# Nanobody mutants against ribonuclease P protein component 4

The target was protein component 4 of Thermoplasma ribonuclease P, the enzyme that trims the 5′ ends of precursor tRNAs.

Target sequence: MLITKKDVEYTARKRIEKLYDFAIRTGDRRYIIEMEHIAQRMDITLPANIKRGYCKKCKTPYRNQVVRIKKNLVTVKCPVCDDIRRFQISR

Starting nanobody: AVQLQASGGGFVQPGGSLRLSCAASGFFDSDGAMGWFRQAPGKEREFVSSIDDDSEPLFYADSVKGRFTISRDNSKNTVYLQMNSLRAEDTATYYCAKGNQLIDLLTSSYWGQGTQVTVSS

Structure prediction before any mutation:
Amino acid sequence: MLITKKDVEYTARKRIEKLYDFAIRTGDRRYIIEMEHIAQRMDITLPANIKRGYCKKCKTPYRNQVVRIKKNLVTVKCPVCDDIRRFQISR
Amino acid sequence: AVQLQASGGGFVQPGGSLRLSCAASGFFDSDGAMGWFRQAPGKEREFVSSIDDDSEPLFYADSVKGRFTISRDNSKNTVYLQMNSLRAEDTATYYCAKGNQLIDLLTSSYWGQGTQVTVSS
């Protein structure tokens, strides 16, 4: 059986999705760290929904975050390192 | 692929009530957040309410607190919005959404078809 570059990338993307799901389900930042390592090693840009799902500073998955919603703006405070991120609600 | 179908809209007089429902299909995992948004013509889309996979925490926009109640039935992968004491300003197309968690829900571009709610005397 031949393994192509496309097959390797597909497998890496599937593992990234699985690690993200585990991270969200468990709150364990170690899954985020491994996921980022795979993406960096394979030169894969993480999907935007995944990048929004954890703290960029401490890599904590957002499960118990402090959230404020005001009109079309979401403000998220990381429960571990107090880093604050802001997102616009999709239009 | 996830499909989201909102229903239960209609025409109602001020002070009236409606109950919206939205079933998610294509993925049978009940995990994650579900919620409601609305958009009136010429206005920006507005967050209404959300509920997570264990029915906590519940979030409501200030404009609907005390009047709207969100709930979900995880066995049917369905979210509901009970809307009471309706006002003309509640007139909009109502959309439901699903995400892996609240931030994903709020920032996702994936929306089902909406259901029209019209409140007029």

The target's site combined helices bearing Tyr20, Asp21 and Arg52, a hydrophobic strand surface of Val67, Ile69, Val74, Val76 and Phe87, and a tail around Ser90. Numbering ran sequentially along each chain, without an antibody scheme.

All structures were predicted, and each outcome came from comparing computed interfaces, with nothing measured. Every mutant was made from, and judged against, the best design so far.

## CDR3 on the hydrophobic strands

Mutant 1 combined p.Ile103Val and p.Thr107Glu. Binder Ile103 had nestled among target Arg52, Tyr62, Gln65, Val76 and Phe87, while Thr107 had touched and hydrogen-bonded to target Arg52. The pair was predicted to be harmful. No reliable pose emerged, so the effects of a smaller side chain and an added charge could not be separated.

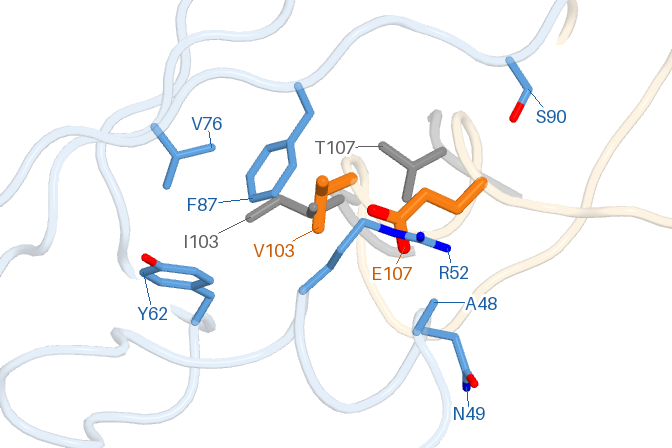
Mutations p.Ile103Val and p.Thr107Glu are overlaid on the earlier pose, with old side chains gray, new ones orange, and target residues including Arg52, Tyr62 and Phe87 blue. In every panel, a dashed line is a polar contact in that particular model; a bond that most other predictions lack is treated as absent in the text.

Mutant 2, p.Leu106Met, replaced a leucine that lay against target Ile69 and Val74 and paired its backbone with that of target Ser90. It was predicted to be harmful. The docking became uncertain; flexible, unbranched methionine may have fitted this patch less well.

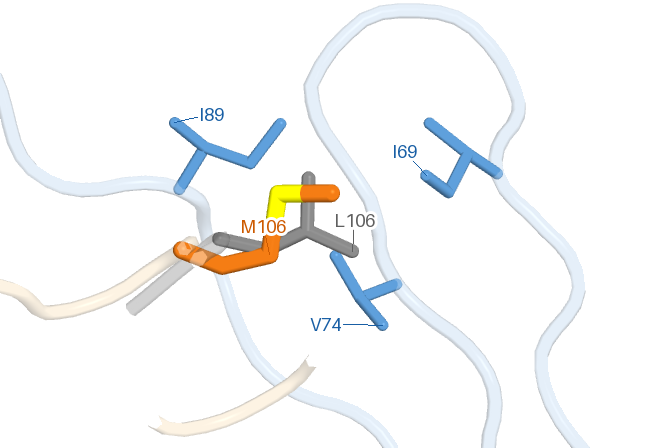
Mutation p.Leu106Met is shown with target Ile69, Val74 and Ile89.

## CDR1 and CDR3 along the helix

Mutant 3 carried p.Asp31Gly in CDR1 and p.Asn100Glu in CDR3. The aspartate had formed a salt bridge with target Arg25, and the asparagine had grazed target Tyr20 and Ile24. The predicted effect was harmful, and the binder could not be placed with confidence. Either removing the salt bridge or putting an acid near target Asp21 could have contributed.

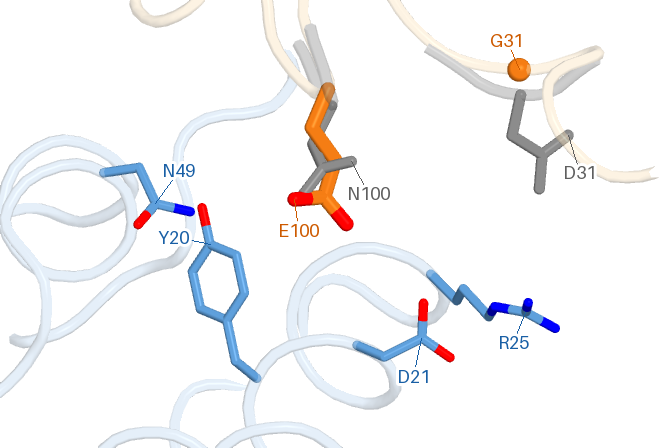
Mutations p.Asn100Glu and p.Asp31Gly appear with target Tyr20, Asp21 and Arg25.

Mutant 4, p.Asn100Tyr, changed the same loosely engaged asparagine. It was predicted to be very helpful and was carried forward. The tyrosine rested against target Tyr20 and Asp21, its broad ring probably covering helix surface that asparagine could not. Binder Ser30 and Gln101 gained hydrogen bonds to target Asp21 and Tyr20, respectively. Binder Ile103 traded target Tyr62 for Val74, and binder Asp29 lost its salt bridge to target Arg25.

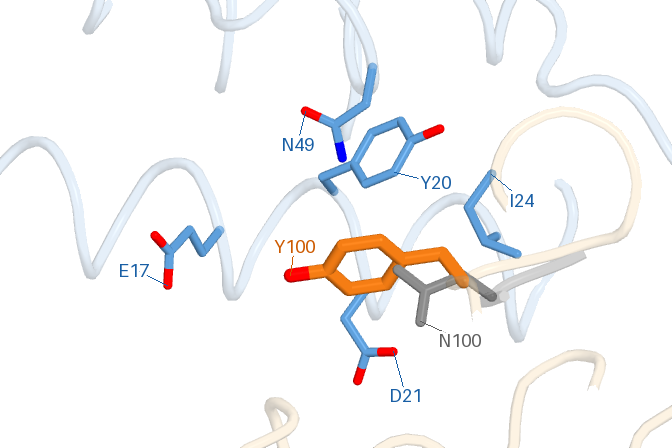
Mutation p.Asn100Tyr is shown with target Tyr20, Asp21 and Ile24.

## The middle of CDR3, with CDR2

In mutant 5, p.Ile103Leu altered a side chain that now contacted target Val74 and Phe87. It was predicted to be harmless but neutral, and was not kept. Leucine touched target Tyr62, Val76 and Phe87, and binder Gln101 gained a hydrogen bond to the target's Tyr62 backbone. The two isomers apparently offered comparable hydrophobic packing.

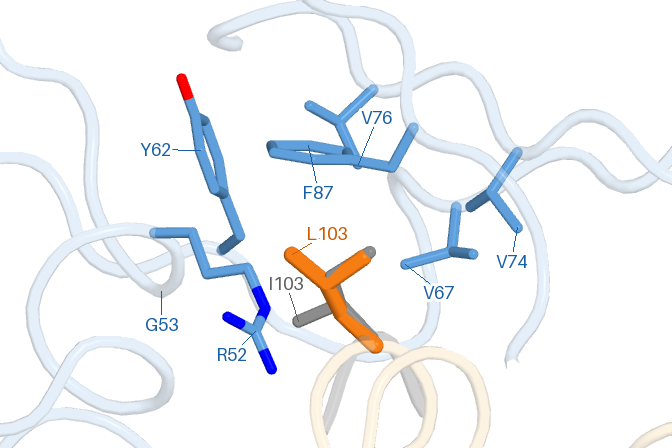
Mutation p.Ile103Leu appears among target Tyr62, Val74, Val76 and Phe87.

Mutant 6 joined the same p.Ile103Leu to p.Ser55Gly, at a CDR2 serine with no consistent target contact. This combination was predicted to be helpful, and both mutations were kept. The contact changes matched those of mutant 5, and glycine found no stable partner either. The comparison pointed to the glycine, at least alongside leucine, but the contacts did not explain the benefit.

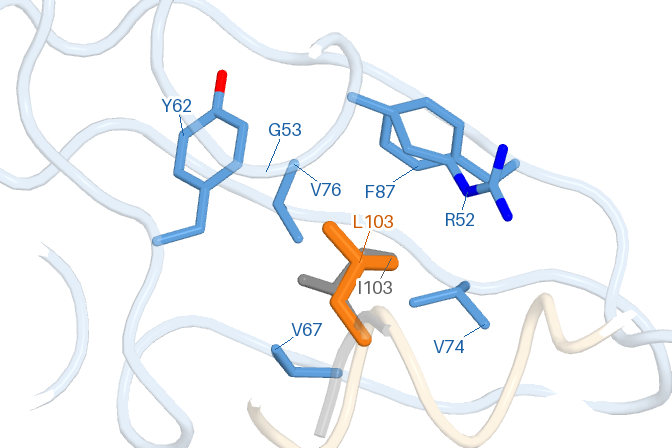
Mutation p.Ile103Leu is drawn with target Tyr62, Val74, Val76 and Phe87.

## CDR3 across the helices, strands and tail

Mutant 7 paired p.Leu103Pro with p.Thr107Ala. The leucine had contacted target Tyr62, Val76 and Phe87; the threonine had engaged target Arg52 with its side chain, and both Arg52 and Ser90 with its backbone. Together the mutations were predicted to be very harmful, and no dependable pose was found. Proline may have distorted the loop, while alanine removed a hydrogen-bonding hydroxyl.

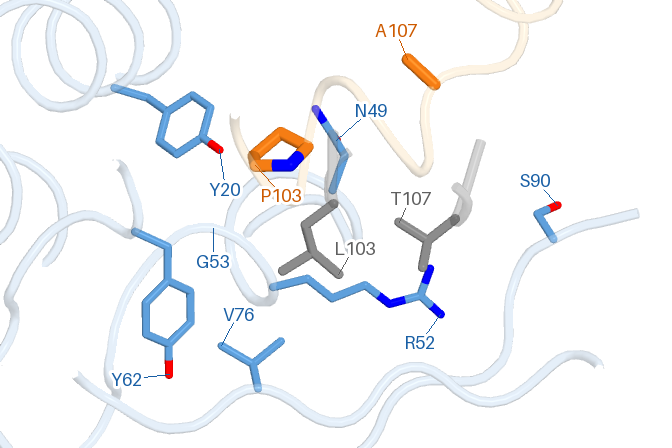
Mutations p.Leu103Pro and p.Thr107Ala appear with target Arg52, Tyr62, Val76 and Ser90.

Mutant 8 introduced p.Leu102Thr and p.Leu103Met. Binder Leu102 had lain against target Asn64 and Val67, with a backbone hydrogen bond to the former, and binder Leu103 against target Tyr62, Val76 and Phe87. A strongly harmful effect was predicted. Threonine kept the hydrogen bond but lost the packing, while methionine exchanged target Tyr62 for Arg52 and Val67. Binder Asp52 and Leu106 each lost a hydrogen bond, to target Asn64 and Ser90 respectively. Either mutation could have unsettled the loop.

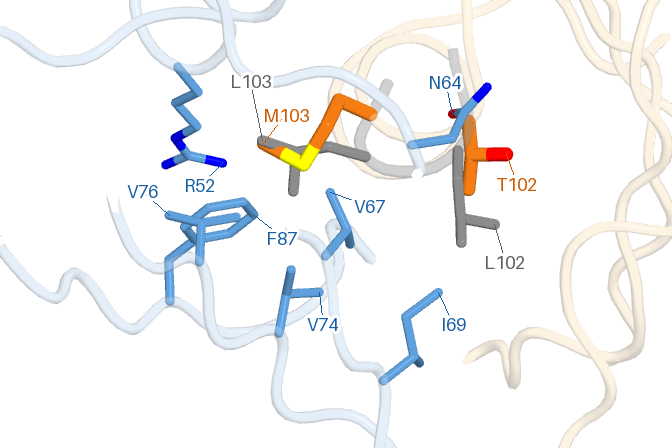
Mutations p.Leu103Met and p.Leu102Thr are shown with target Asn64, Val67, Val76 and Phe87.

Mutant 9, p.Tyr100Thr, replaced the ring lying on target Tyr20 and Asp21. It was predicted to be very harmful. Threonine touched target Ile24 instead. Binder Ser30 and Gln101 lost their hydrogen bonds to that helix, although binder Asp29 regained its salt bridge. As with asparagine, a small side chain seemed unable to cover the surface.

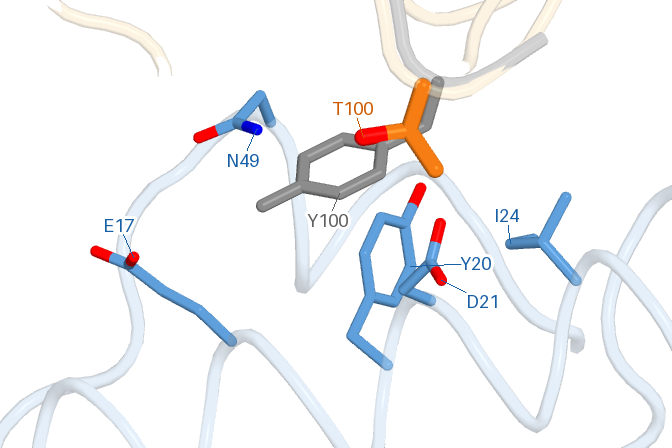
Mutation p.Tyr100Thr appears beside target Tyr20, Asp21 and Ile24.

Mutant 10 combined p.Thr107Ser and p.Ser108Val. Both original residues had made backbone hydrogen bonds to target Ser90, and the threonine had also held target Arg52. The pair was predicted to be severely harmful, leaving the pose unresolved. Loss of threonine's methyl group or added bulk near the target's tail might have been responsible.

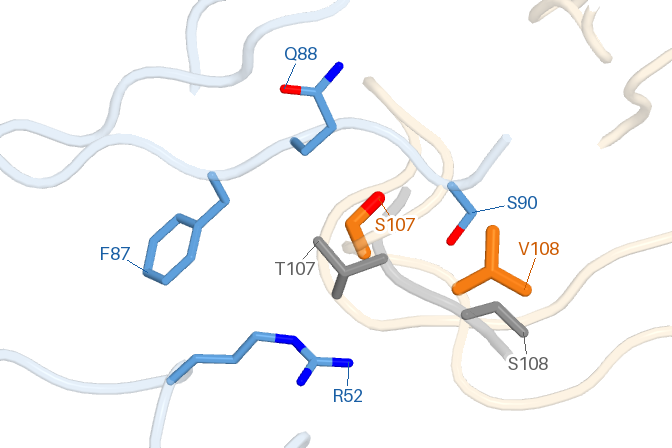
Mutations p.Thr107Ser and p.Ser108Val are overlaid on the earlier pose near target Arg52, Phe87 and Ser90.

In mutant 11, p.Leu102Pro changed the leucine on target Asn64 and Val67. This was predicted to be highly harmful. Proline made no lasting target contact. Despite new hydrogen bonds elsewhere, binder Asp52 lost its bond to target Asn64, and binder Phe59 left target Ile69. Proline lacks both leucine's reach and a backbone NH, and either may have mattered.

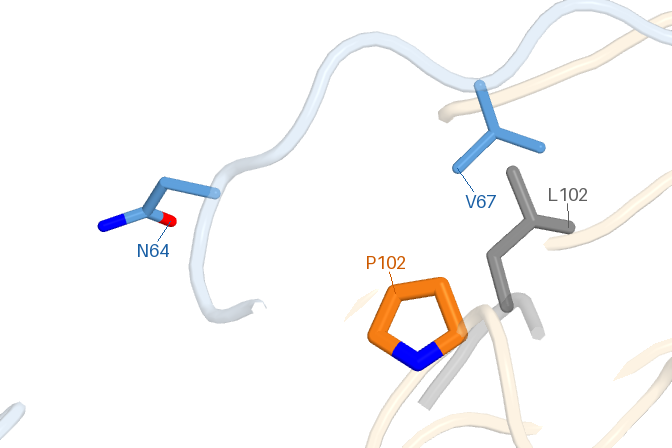
Mutation p.Leu102Pro is shown with target Asn64 and Val67.

Mutant 12 carried only p.Thr107Gly, at the threonine bridging target Arg52 and Ser90. Its predicted effect was very harmful. Glycine merely brushed target Arg52. The backbone pairing of binder Leu106 with target Ser90 disappeared, as did the salt bridge from binder Glu44 to target Arg91. Threonine's branched, hydroxyl-bearing side chain probably both held the arginine and steadied the loop beside the tail.

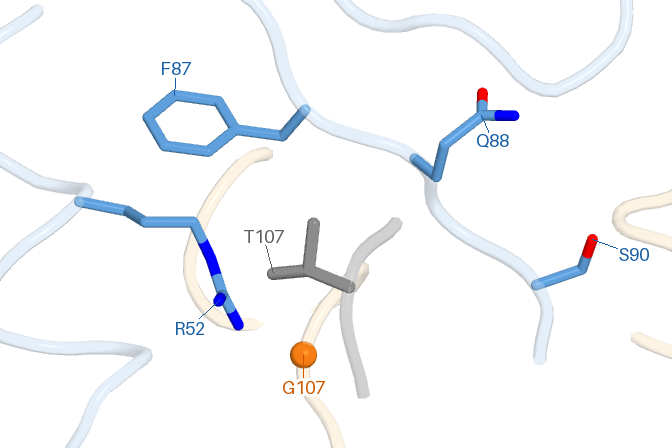
Mutation p.Thr107Gly appears with target Arg52, Phe87, Gln88 and Ser90.

## Polar contacts and the strand surface

Mutant 13 brought together p.Asp29Ser in CDR1 and p.Asp52Glu in CDR2. Binder Asp29 had skimmed target Lys18 and Asp21, and binder Asp52 had hydrogen-bonded to target Asn64. The pair was predicted to be harmful. Serine made only glancing contact, and glutamate preserved the hydrogen bond. Binder Asp31 gained a salt bridge to target Arg25, but binder Ser30 lost a hydrogen bond to target Asp21, possibly the greater cost. Neither mutation could be singled out.

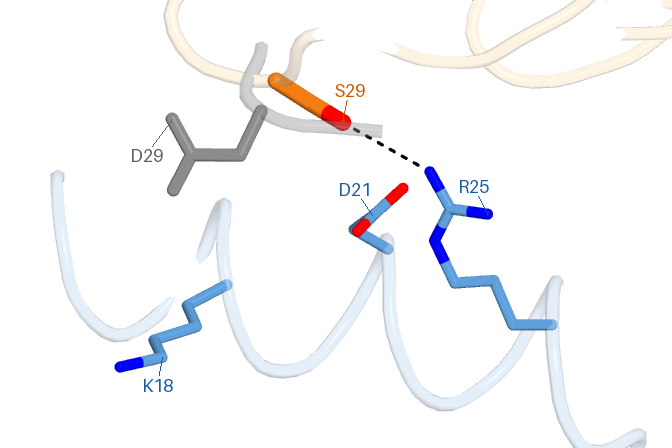
Mutation p.Asp29Ser is drawn with target Lys18, Asp21 and Arg25.

Mutant 14 carried p.Gln101Asn and p.Leu106Ser in CDR3. The glutamine had touched target Ile24 and hydrogen-bonded to target Tyr20 and the Tyr62 backbone; the leucine had covered target Ile69 and Val74 and bonded to Ser90. The combination was predicted to be very harmful, and gave no trustworthy pose. Asparagine may have been too short for its partners, or serine too small and polar for the strands.

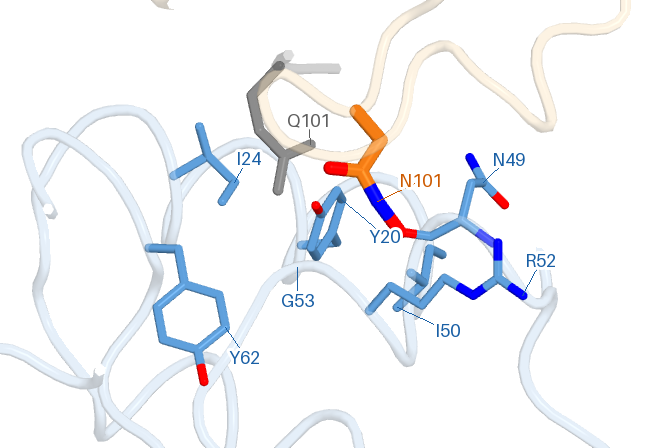
Mutation p.Gln101Asn appears among target Tyr20, Ile24 and Tyr62.

Mutant 15, p.Ser30Lys, replaced a CDR1 serine that touched target Arg25 and hydrogen-bonded to target Asp21 through both backbone and side chain. A harmful effect was predicted. Lysine made no persistent target contact despite its charge complementing the aspartate, suggesting that this close approach suited a compact residue.

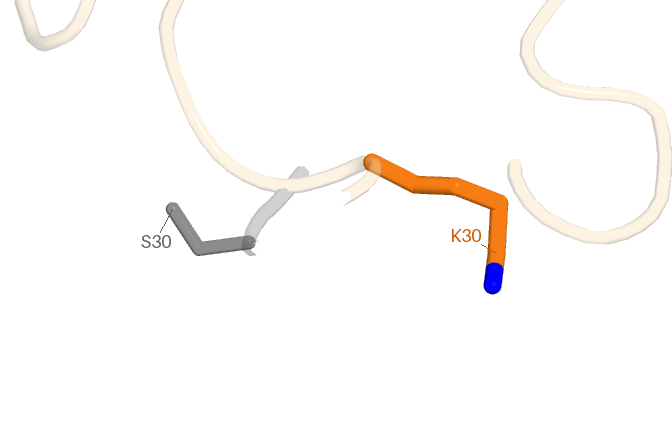
Mutation p.Ser30Lys is shown with the old binder overlaid on the new pose, and no target residue near enough to draw.

Mutant 16 carried p.Leu106Val, at the leucine contacting target Ile69, Val74 and Ser90. It was predicted to be strongly harmful. Valine kept the hydrophobic partners but lost the backbone hydrogen bonds to target Ser90, while binder Leu102 and Leu103 lost packing against target Asn64 and Tyr62, respectively. The shorter, beta-branched side chain may have shifted the loop to reach the strands.

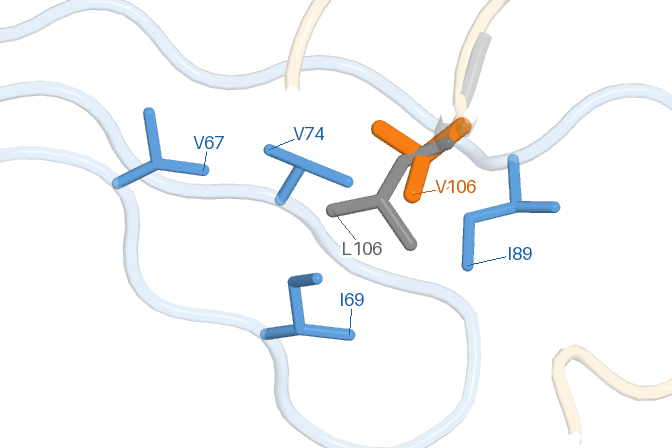
Mutation p.Leu106Val appears with target Val67, Ile69, Val74 and Ile89.

## The whole interface

The best design overall was mutant 6, carrying p.Ser55Gly, p.Asn100Tyr and p.Ile103Leu. Its interface was modelled confidently and was predicted to be far better than the starting one.

Final nanobody: AVQLQASGGGFVQPGGSLRLSCAASGFFDSDGAMGWFRQAPGKEREFVSSIDDDGEPLFYADSVKGRFTISRDNSKNTVYLQMNSLRAEDTATYYCAKGYQLLDLLTSSYWGQGTQVTVSS

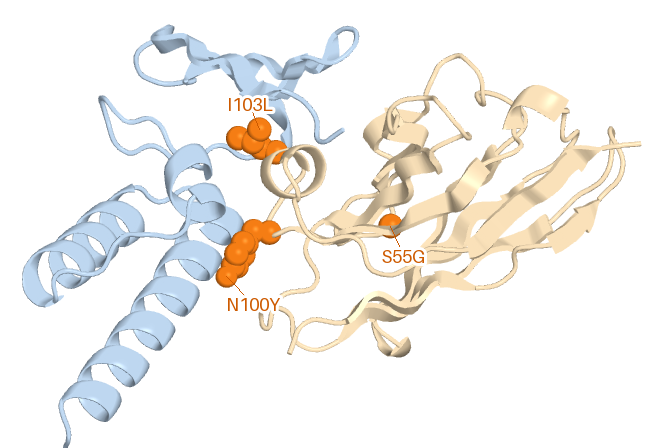
The final complex is shown with the target pale blue, the binder pale orange, and side chains that differ from the start as orange spheres.

The predictions favored a CDR3 spanning helix, strands and tail. On the binder, that meant an aromatic tyrosine at 100 against the helix, leucines at 102 and 106 on the strands, leucine or isoleucine at 103, and threonine at 107 against target Arg52, with the nearby backbone bonded to target Ser90. Binder Ser30 supplied a compact polar contact, and binder Gln101 a longer one whose contribution was never isolated. Glycine at binder position 55 was favored for reasons that remained unclear.

The predictions disfavored a small residue at binder position 100, proline at 102, methionine or valine at 106, glycine at 107 and lysine at 30. On the strands, they called for more than hydrophobicity: the preferred side chains were shaped to pack while leaving the loop's backbone hydrogen bonds intact.